# Minibinder design against a MarR family regulator

A cysteine, set among small side chains on the face of a helix, is the most distinctive residue of this binding site. It belongs to a DNA-binding MarR family transcriptional regulator from Pseudomonadota, here the target of an 84-residue minibinder. The structures and outcomes below are all computed, with no binding measurements behind them.

Target sequence: MAKPDAPCEALKLDNQLCFALYSTSLQMTKVYKPLLQELGLTYPQYIAMLVLWEEDGITVGEISSRMLTDPGSLTPLLKRLEAEGLITRTRSQADERVVQLRLTDKGRELRRQAESIPACILATSGLTLDSLQRLQGELVDLREHLQAP

Starting binder: SPRAQRRALLKHLARRVFKMAERAMDPNLSPEERRKALEMYRLVYKAVAEEIQRFIDRTGDEELRRILEELRETNEEVEREAAQ

The two are predicted to dock like this:
């Protein structure tokens, strides 16, 4: 006579770190959306602009490394940013396969409108600054372990 | 709609700022707790007030205009208490 299987705590959805990360990312995107629409940006475009606001004049390879994605998947996004007049894409004279990315004046000015967004996100979190800093550090550490060979 | 979603978010953020102001003025906080609460409040108040002002400038929303006035009055009180 077979016994019913005992409840498996390890497989409960509430115990899945992967789901906590996935669902948190979805909620973060929903919070960003109404704020980013005023800037004319999607969330991935906002991340790209964050990189360029720190340092422009970088290559597609460099921004893809910063964004933790591959250059090929970024090309459509970068073309849209250029079409919106926020960046320029210029081929390198030394290697025509290398595309360099620079902010336009419009792209630089957009930064001012974006400056309030991080604090607004902080307000929605319900967490202290210390708690958010600890959480971010733990998430970065986890990501580095997951990336290790 | 995008405008309606942003309006709802801004009202929610304003409520959060009011609660943070109350905490920054809580007489039961230790000096270190008060310093941290005030630091966080100032950062968030500035950002939320700017976002609400931008929305008002674009839409003329009367309810958010009244909320922003209340936020500014509350901010003056927070800063008066902090100066003591």
């Amino acid at each position: 006579m077979a016994k019913p299987d005992a409840p498996c705590e390890a497989l409960k959805l509430d115990n899945q770190l992967c789901f906590a990360l996935y669902s948190t990312s979805l909620q973060m995107t929903k919070v960003y959306k109404p704020l980013l629409q005023e800037l004319g940006l999607t969330y991935p475009q906002y991340i790209a602009m964050l990189v360029l606001w720190e340092e422009d004049g970088i290559t597609v390879g460099e921004i893809s490394s910063r964004m933790l994605t591959d250059p090929g998947s970024l090309t459509p996004l970068l073309k849209r940013l250029e079409a919106e007049g926020l960046i320029t894409r210029t081929r390198s004279q030394a290697d025509e396969r290398v595309v360099q990315l620079r902010l336009t004046d419009k792209g630089r000015e957009l930064r001012r409108q974006a400056e309030s967004i991080p604090a607004c996100i902080l307000a929605t979190s319900g967490l202290t600054l210390d708690s958010l800093q600890r959480l971010q550090g733990e998430l970065v550490d986890l990501r580095e372990h997951l990336q290790a060979p | 709609s995008p405008r309606a979603q942003r309006r709802a978010l801004l009202k929610h953020l304003a409520r959060r700022v009011f609660k943070m102001a109350e905490r920054a003025m809580d007489p039961n906080l230790s000096p270190e707790e008060r310093r941290k609460a005030l630091e966080m409040y100032r950062l968030v108040y500035k950002a939320v007030a700017e976002e609400i002002q931008r929305f008002i400038d674009r839409t003329g929303d009367e309810e958010l205009r009244r909320i922003l006035e209340e936020l500014r009055e509350t901010n003056e009180e927070v800063e008066r208490e902090a100066a003591q």

Binder helix 1 initially lies against target P34, L35, Q37, E38 and C120, while helix 2 runs along the target from Q113 to D130 and also reaches E38. Every substitution is in the binder. Each variant is built from and compared with the best design so far, called the reference.

## 1. L43->A and E51->L

In helix 2, binder L43 rests against target A119, and E51 both touches and hydrogen-bonds to target S116. Replacing the two is a large predicted loss, so the starting design remains the reference. The variant has no reliable binding pose. Alanine probably leaves a gap over A119, and leucine cannot hydrogen-bond to the serine hydroxyl, but their effects cannot be separated here.

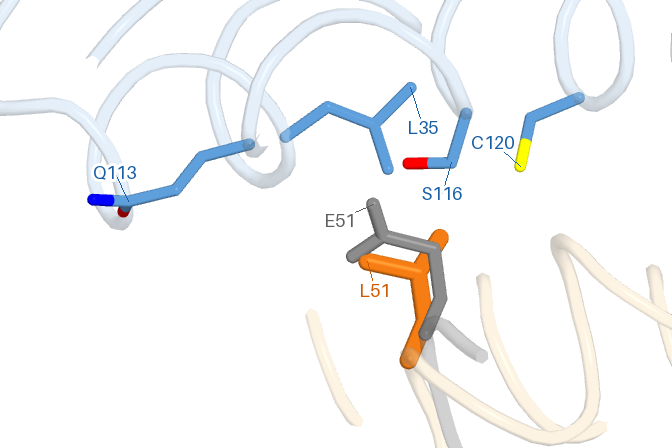
E51->L near target L35, Q113, S116 and C120, with the old side chain in gray, the new one in orange and target residues in blue. Here and below, any dashes link polar atoms that lie close in one sampled model; a bond that most other predictions lack is treated as absent in the text.

## 2. P2->V

Binder P2, at the start of helix 1, leans on target Q37. Valine is predicted to be harmless but no improvement, and it is not kept. It meets Q37 as proline does, which suggests that this peripheral contact has no need for the ring.

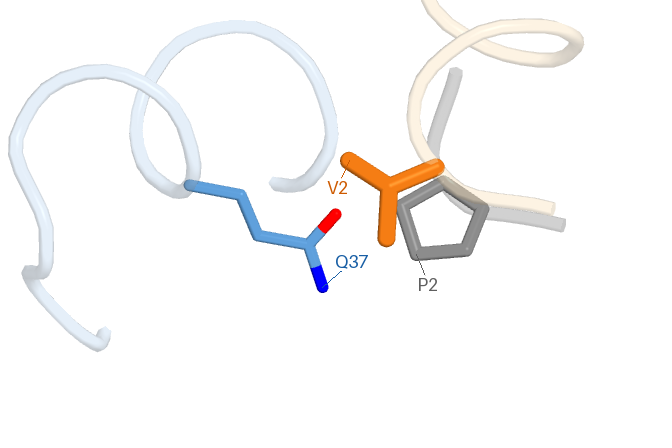
P2->V beside target Q37.

## 3. R6->P and R54->Q

Binder R6, in helix 1, lies against target P34 and E38 and forms a salt bridge with the latter. R54, in helix 2, touches target Q113 and hydrogen-bonds to its backbone. The variant scores far below the reference and is dropped. No dependable pose emerges. Proline may distort helix 1, while glutamine has less reach than arginine; either could contribute.

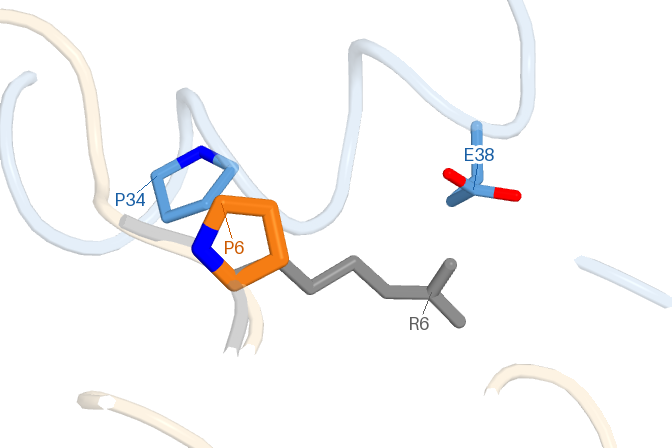
R6->P with target P34 and E38, overlaid on the reference pose.

## 4. P2->A

Alanine replaces the binder proline that contacts target Q37. The variant scores about level with the reference, which stays in place. A2 only grazes Q37, while binder K36 gains packing against target D130 and binder M40 against target T128. Position 2 appears to contribute little.

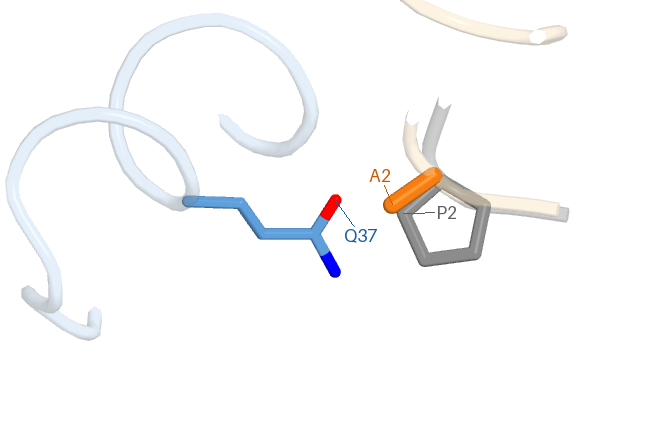
P2->A next to target Q37.

## 5. L9->R and E50->Q

Binder L9, in helix 1, sits against target P34 and L35, whereas E50, in helix 2, only brushes target S116. The pair is predicted to be very harmful and is discarded. The binder's placement becomes uncertain. A charged arginine on a nonpolar patch is the likelier cause, although neither substitution is tested alone.

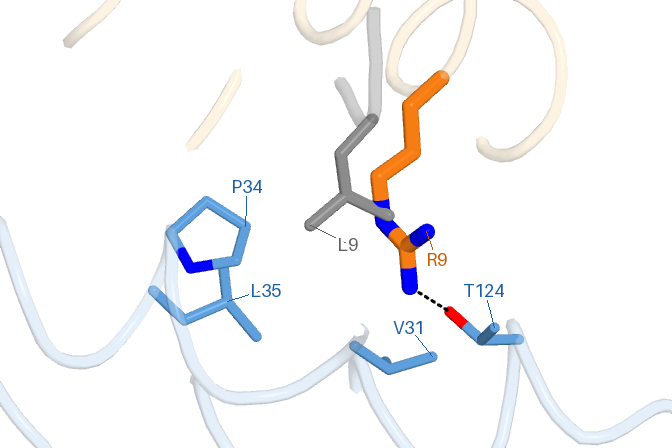
L9->R among target V31, P34, L35 and T124.

## 6. E51->D

This substitution shortens the binder glutamate that touches and hydrogen-bonds to target S116, while keeping its charge. A large predicted loss follows, and E51 is retained. The complex has no well-defined pose. Aspartate may fall short of the serine, and it is also less favorable in a helix, so negative charge alone seems insufficient.

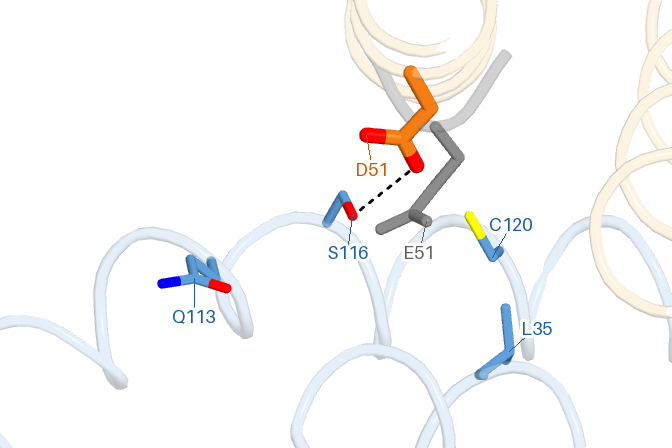
E51->D with target L35, Q113, S116 and C120.

## 7. R6->N and E50->D

Binder R6 covers target P34 and pairs with E38, while binder E50 has only a glancing contact with target S116. With both shortened, the design scores far below the reference and is set aside. It lacks a trustworthy pose. Asparagine offers less surface to P34, and both new residues are weaker helix formers, so the cause could lie at either position.

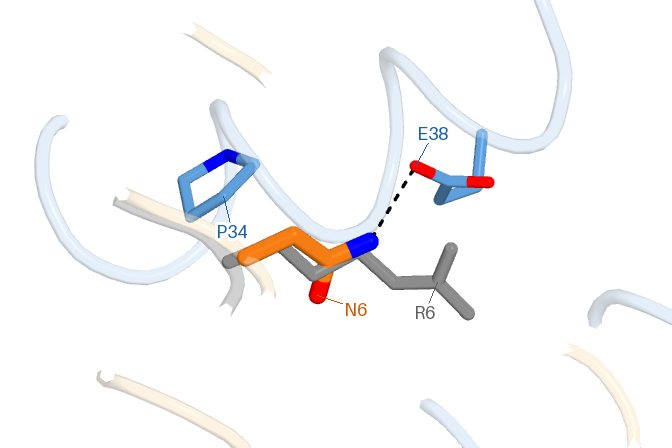
R6->N near target P34 and E38.

## 8. R6->Y

Tyrosine replaces the binder arginine that lies over target P34 and forms a salt bridge with E38. This is a predicted gain, and the variant becomes the reference. Y6 lies against both P34 and E38 without the salt bridge. Binder M40 picks up target T128, and binder P2 loses target Q37. Aromatic rings pair well with proline, so the broad, rigid surface plausibly more than makes up for the lost charge pair.

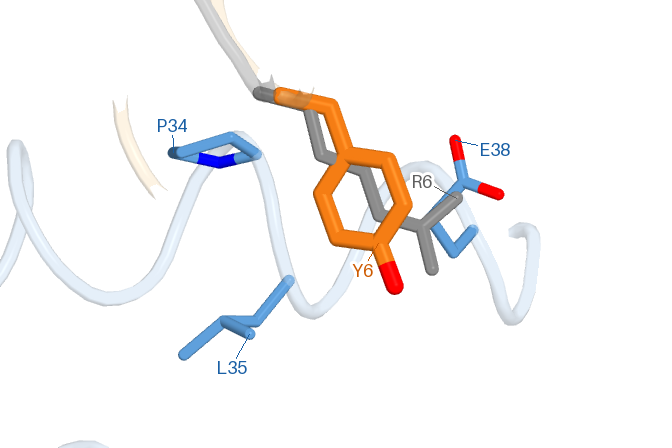
R6->Y alongside target P34, L35 and E38.

## 9. L13->N

Binder L13, in helix 1, rests on target C120. Asparagine is predicted to be very harmful, and the Y6 design remains the reference. No reliable pose is found. Cysteine is a fairly hydrophobic partner, and a polar amide probably pays to shed its water there without replacing leucine's packing.

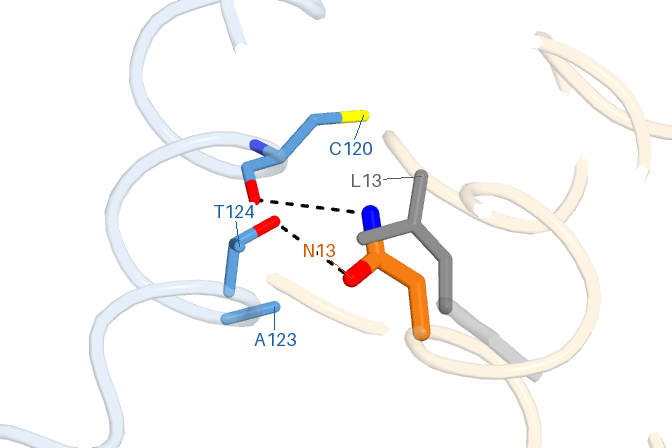
L13->N facing target C120, A123 and T124.

## 10. Y6->Q and E39->K

Binder Y6 covers target P34 and E38, while E39, in helix 2, has no persistent contact with the target. The variant scores far below the reference, so neither substitution is carried forward. Its binding geometry is uncertain. Losing the ring over P34 is a plausible reason, but the charge reversal at position 39 could also matter.

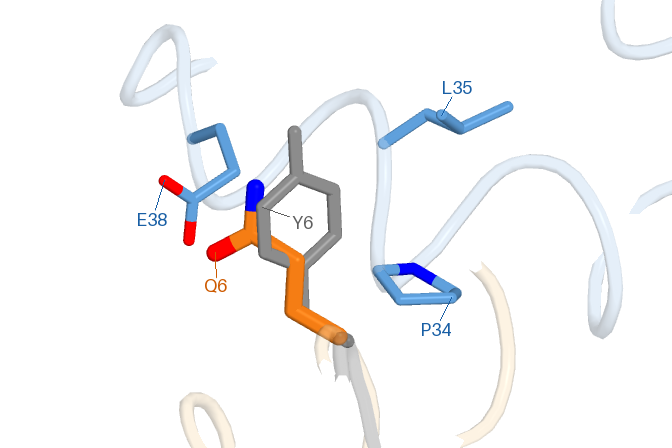
Y6->Q with target P34, L35 and E38, superimposed on the reference pose.

## 11. L9->F

Phenylalanine takes the place of the binder leucine against target P34 and L35. Predicted binding is essentially unchanged, and the reference keeps L9. F9 meets the same residues, while binder M40 now reaches target L129 and binder A47 reaches target A119. The patch seems to accept a larger nonpolar group without rewarding it.

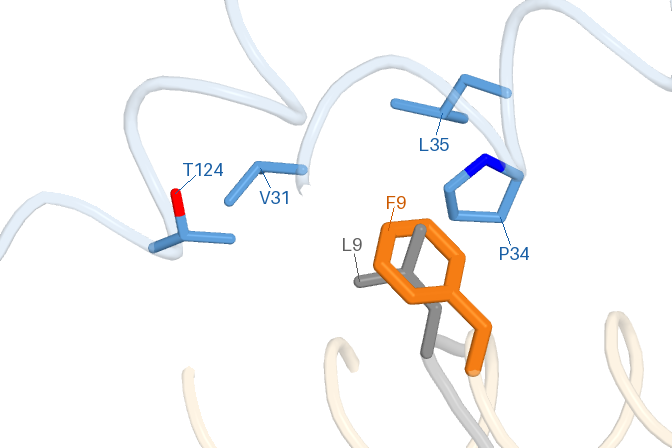
L9->F among target V31, P34, L35 and T124.

## 12. L13->W and M40->L

Binder L13 contacts target C120, and M40, in helix 2, lies against target L122 and T128. Together the substitutions give a large predicted loss and are rejected. The binder has no dependable placement. Tryptophan may be too bulky for the space at C120, though a branched leucine could also fit poorly at position 40.

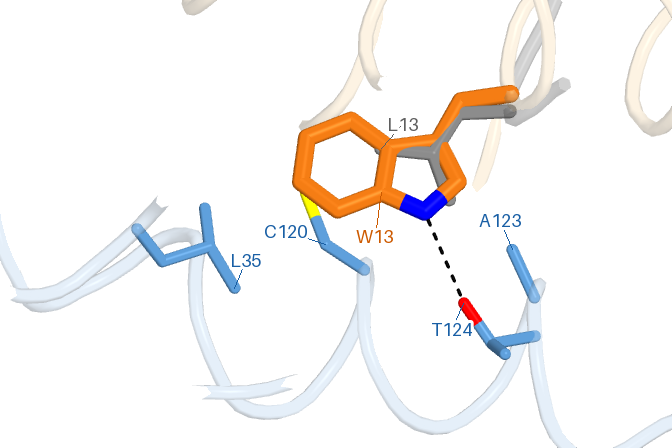
L13->W near target L35, C120, A123 and T124.

## 13. R16->L

Binder R16, in helix 1, lies against target A123, near the end of a target helix. With leucine here the design scores far below the reference, and arginine stays. No convincing pose remains. Helix ends expose backbone carbonyls, which may suit a long hydrogen-bond donor better than a shorter, purely nonpolar side chain.

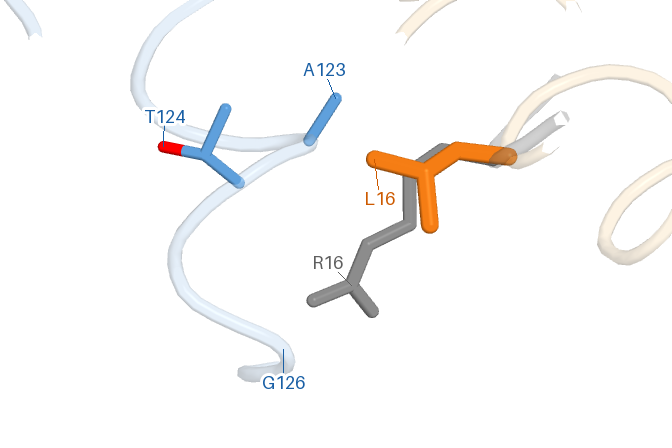
R16->L beside target A123, T124 and G126.

## 14. L13->V

Valine replaces the binder leucine on target C120. The substitution is predicted to be very harmful and is not adopted. Again the pose is unresolved. Valine is nonpolar but shorter, and its branching near the backbone suits helices less well. Taken with the asparagine result, this suggests that position 13 needs leucine's shape as well as its hydrophobicity.

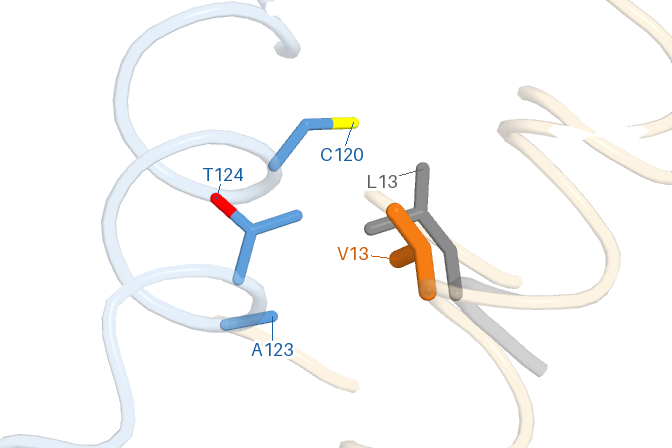
L13->V opposite target C120, A123 and T124.

## 15. M40->D and A49->T

Binder M40 touches target L122 and T128, while A49, also in helix 2, makes no lasting target contact. The variant scores far above the reference and replaces it, carrying D40 and T49 forward with Y6.

D40 touches target L129 and hydrogen-bonds to its backbone. T49 still has no stable contact, and binder R54 loses its packing against target Q113. L129 lies at the start of a helix, where free backbone NH groups are good partners for a carboxylate. That makes D40 the likelier source of the predicted gain, but a contribution from T49 cannot be excluded.

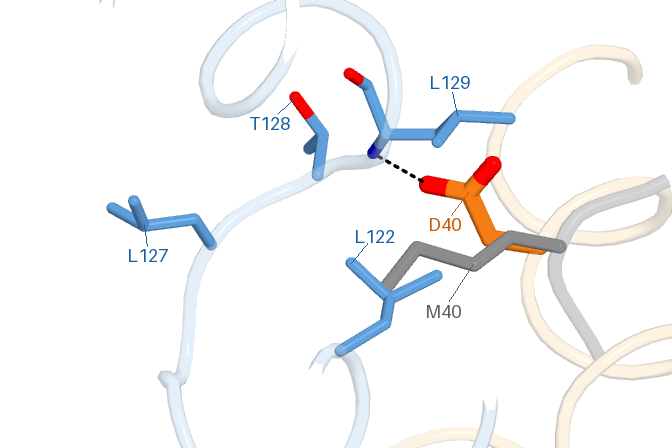
M40->D with target L122, L127, T128 and L129.

## 16. V48->L

Binder V48, in helix 2, only grazes target C120. Leucine brings a large predicted loss, so the reference keeps valine. L48 makes no persistent target contact, and the hydrogen bond from binder R16 moves from the backbone of target A123 to that of T124. The larger side chain may disturb how the binder's helices sit, but the contacts do not explain a loss this size.

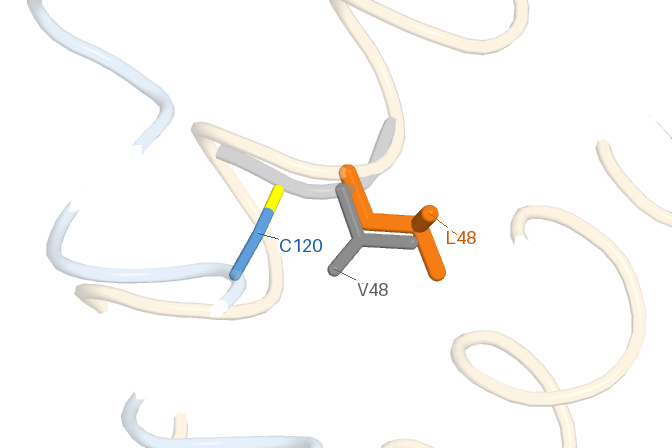
V48->L near target C120.

## 17. Y6->Q and D40->I

Binder Y6 lies over target P34 and E38, and D40 touches target L129 and hydrogen-bonds to its backbone. Replacing both is predicted to be very harmful, and the reference stands. The variant has no reliable pose. Glutamine lacks the aromatic face and isoleucine's side chain cannot accept a hydrogen bond, so both ends of the interface may suffer, in unknown proportion.

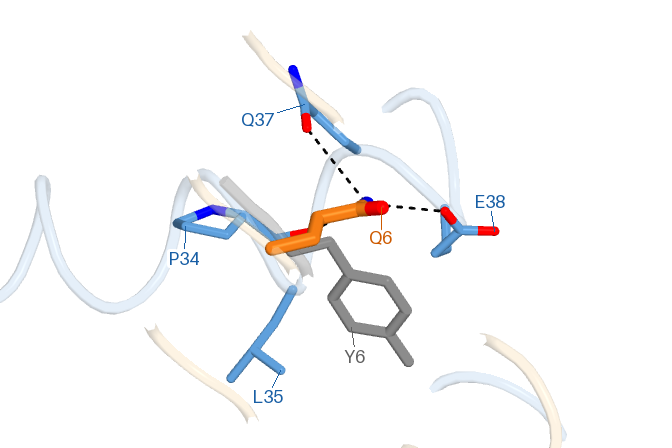
Y6->Q beside target P34, L35, Q37 and E38.

## The best design

The best design is variant 15, which carries R6->Y, M40->D and A49->T. It scores far above the starting binder, and its interface is predicted with confidence.

Final binder: SPRAQYRALLKHLARRVFKMAERAMDPNLSPEERRKALEDYRLVYKAVTEEIQRFIDRTGDEELRRILEELRETNEEVEREAAQ

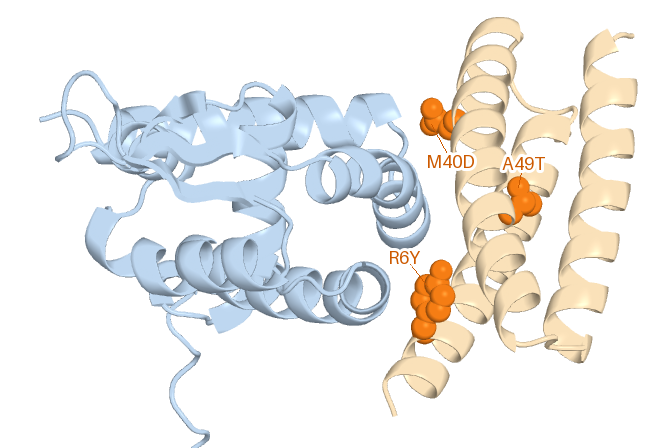
The whole final complex, with the target in pale blue, the binder in pale orange and side chains that differ from the start as orange spheres.

## What the predictions favor

On binder helix 1, the predictions favor tyrosine at position 6 over target P34 and E38, leucine or phenylalanine at 9 against P34 and L35, and leucine at 13 on C120. Position 16 favors arginine, which hydrogen-bonds to the backbone of target A123. Position 2 tolerates proline, valine or alanine.

On helix 2, they favor glutamate at 51 for target S116 and valine at 48. Aspartate at 40 suits the backbone of target L129, though its predicted benefit is seen only together with T49. Binder L43, V44 and A47 provide nonpolar cover for target A119, L122/A123 and S116, respectively. Binder R54 hydrogen-bonds to S116, and K36 and R58 form salt bridges with target D130 and E38. None of these supporting residues is tested in isolation.

The clearest substitutions to avoid are L13->N, L13->V, R16->L, V48->L and E51->D, each a large predicted loss alone. Proline, asparagine or glutamine at 6, arginine at 9 and tryptophan at 13 are also suspect, although they appear only in pairs. Overall, the predictions favor closely fitted nonpolar side chains around the target's cysteine and proline, flanked by polar groups that can reach its serine and exposed backbone.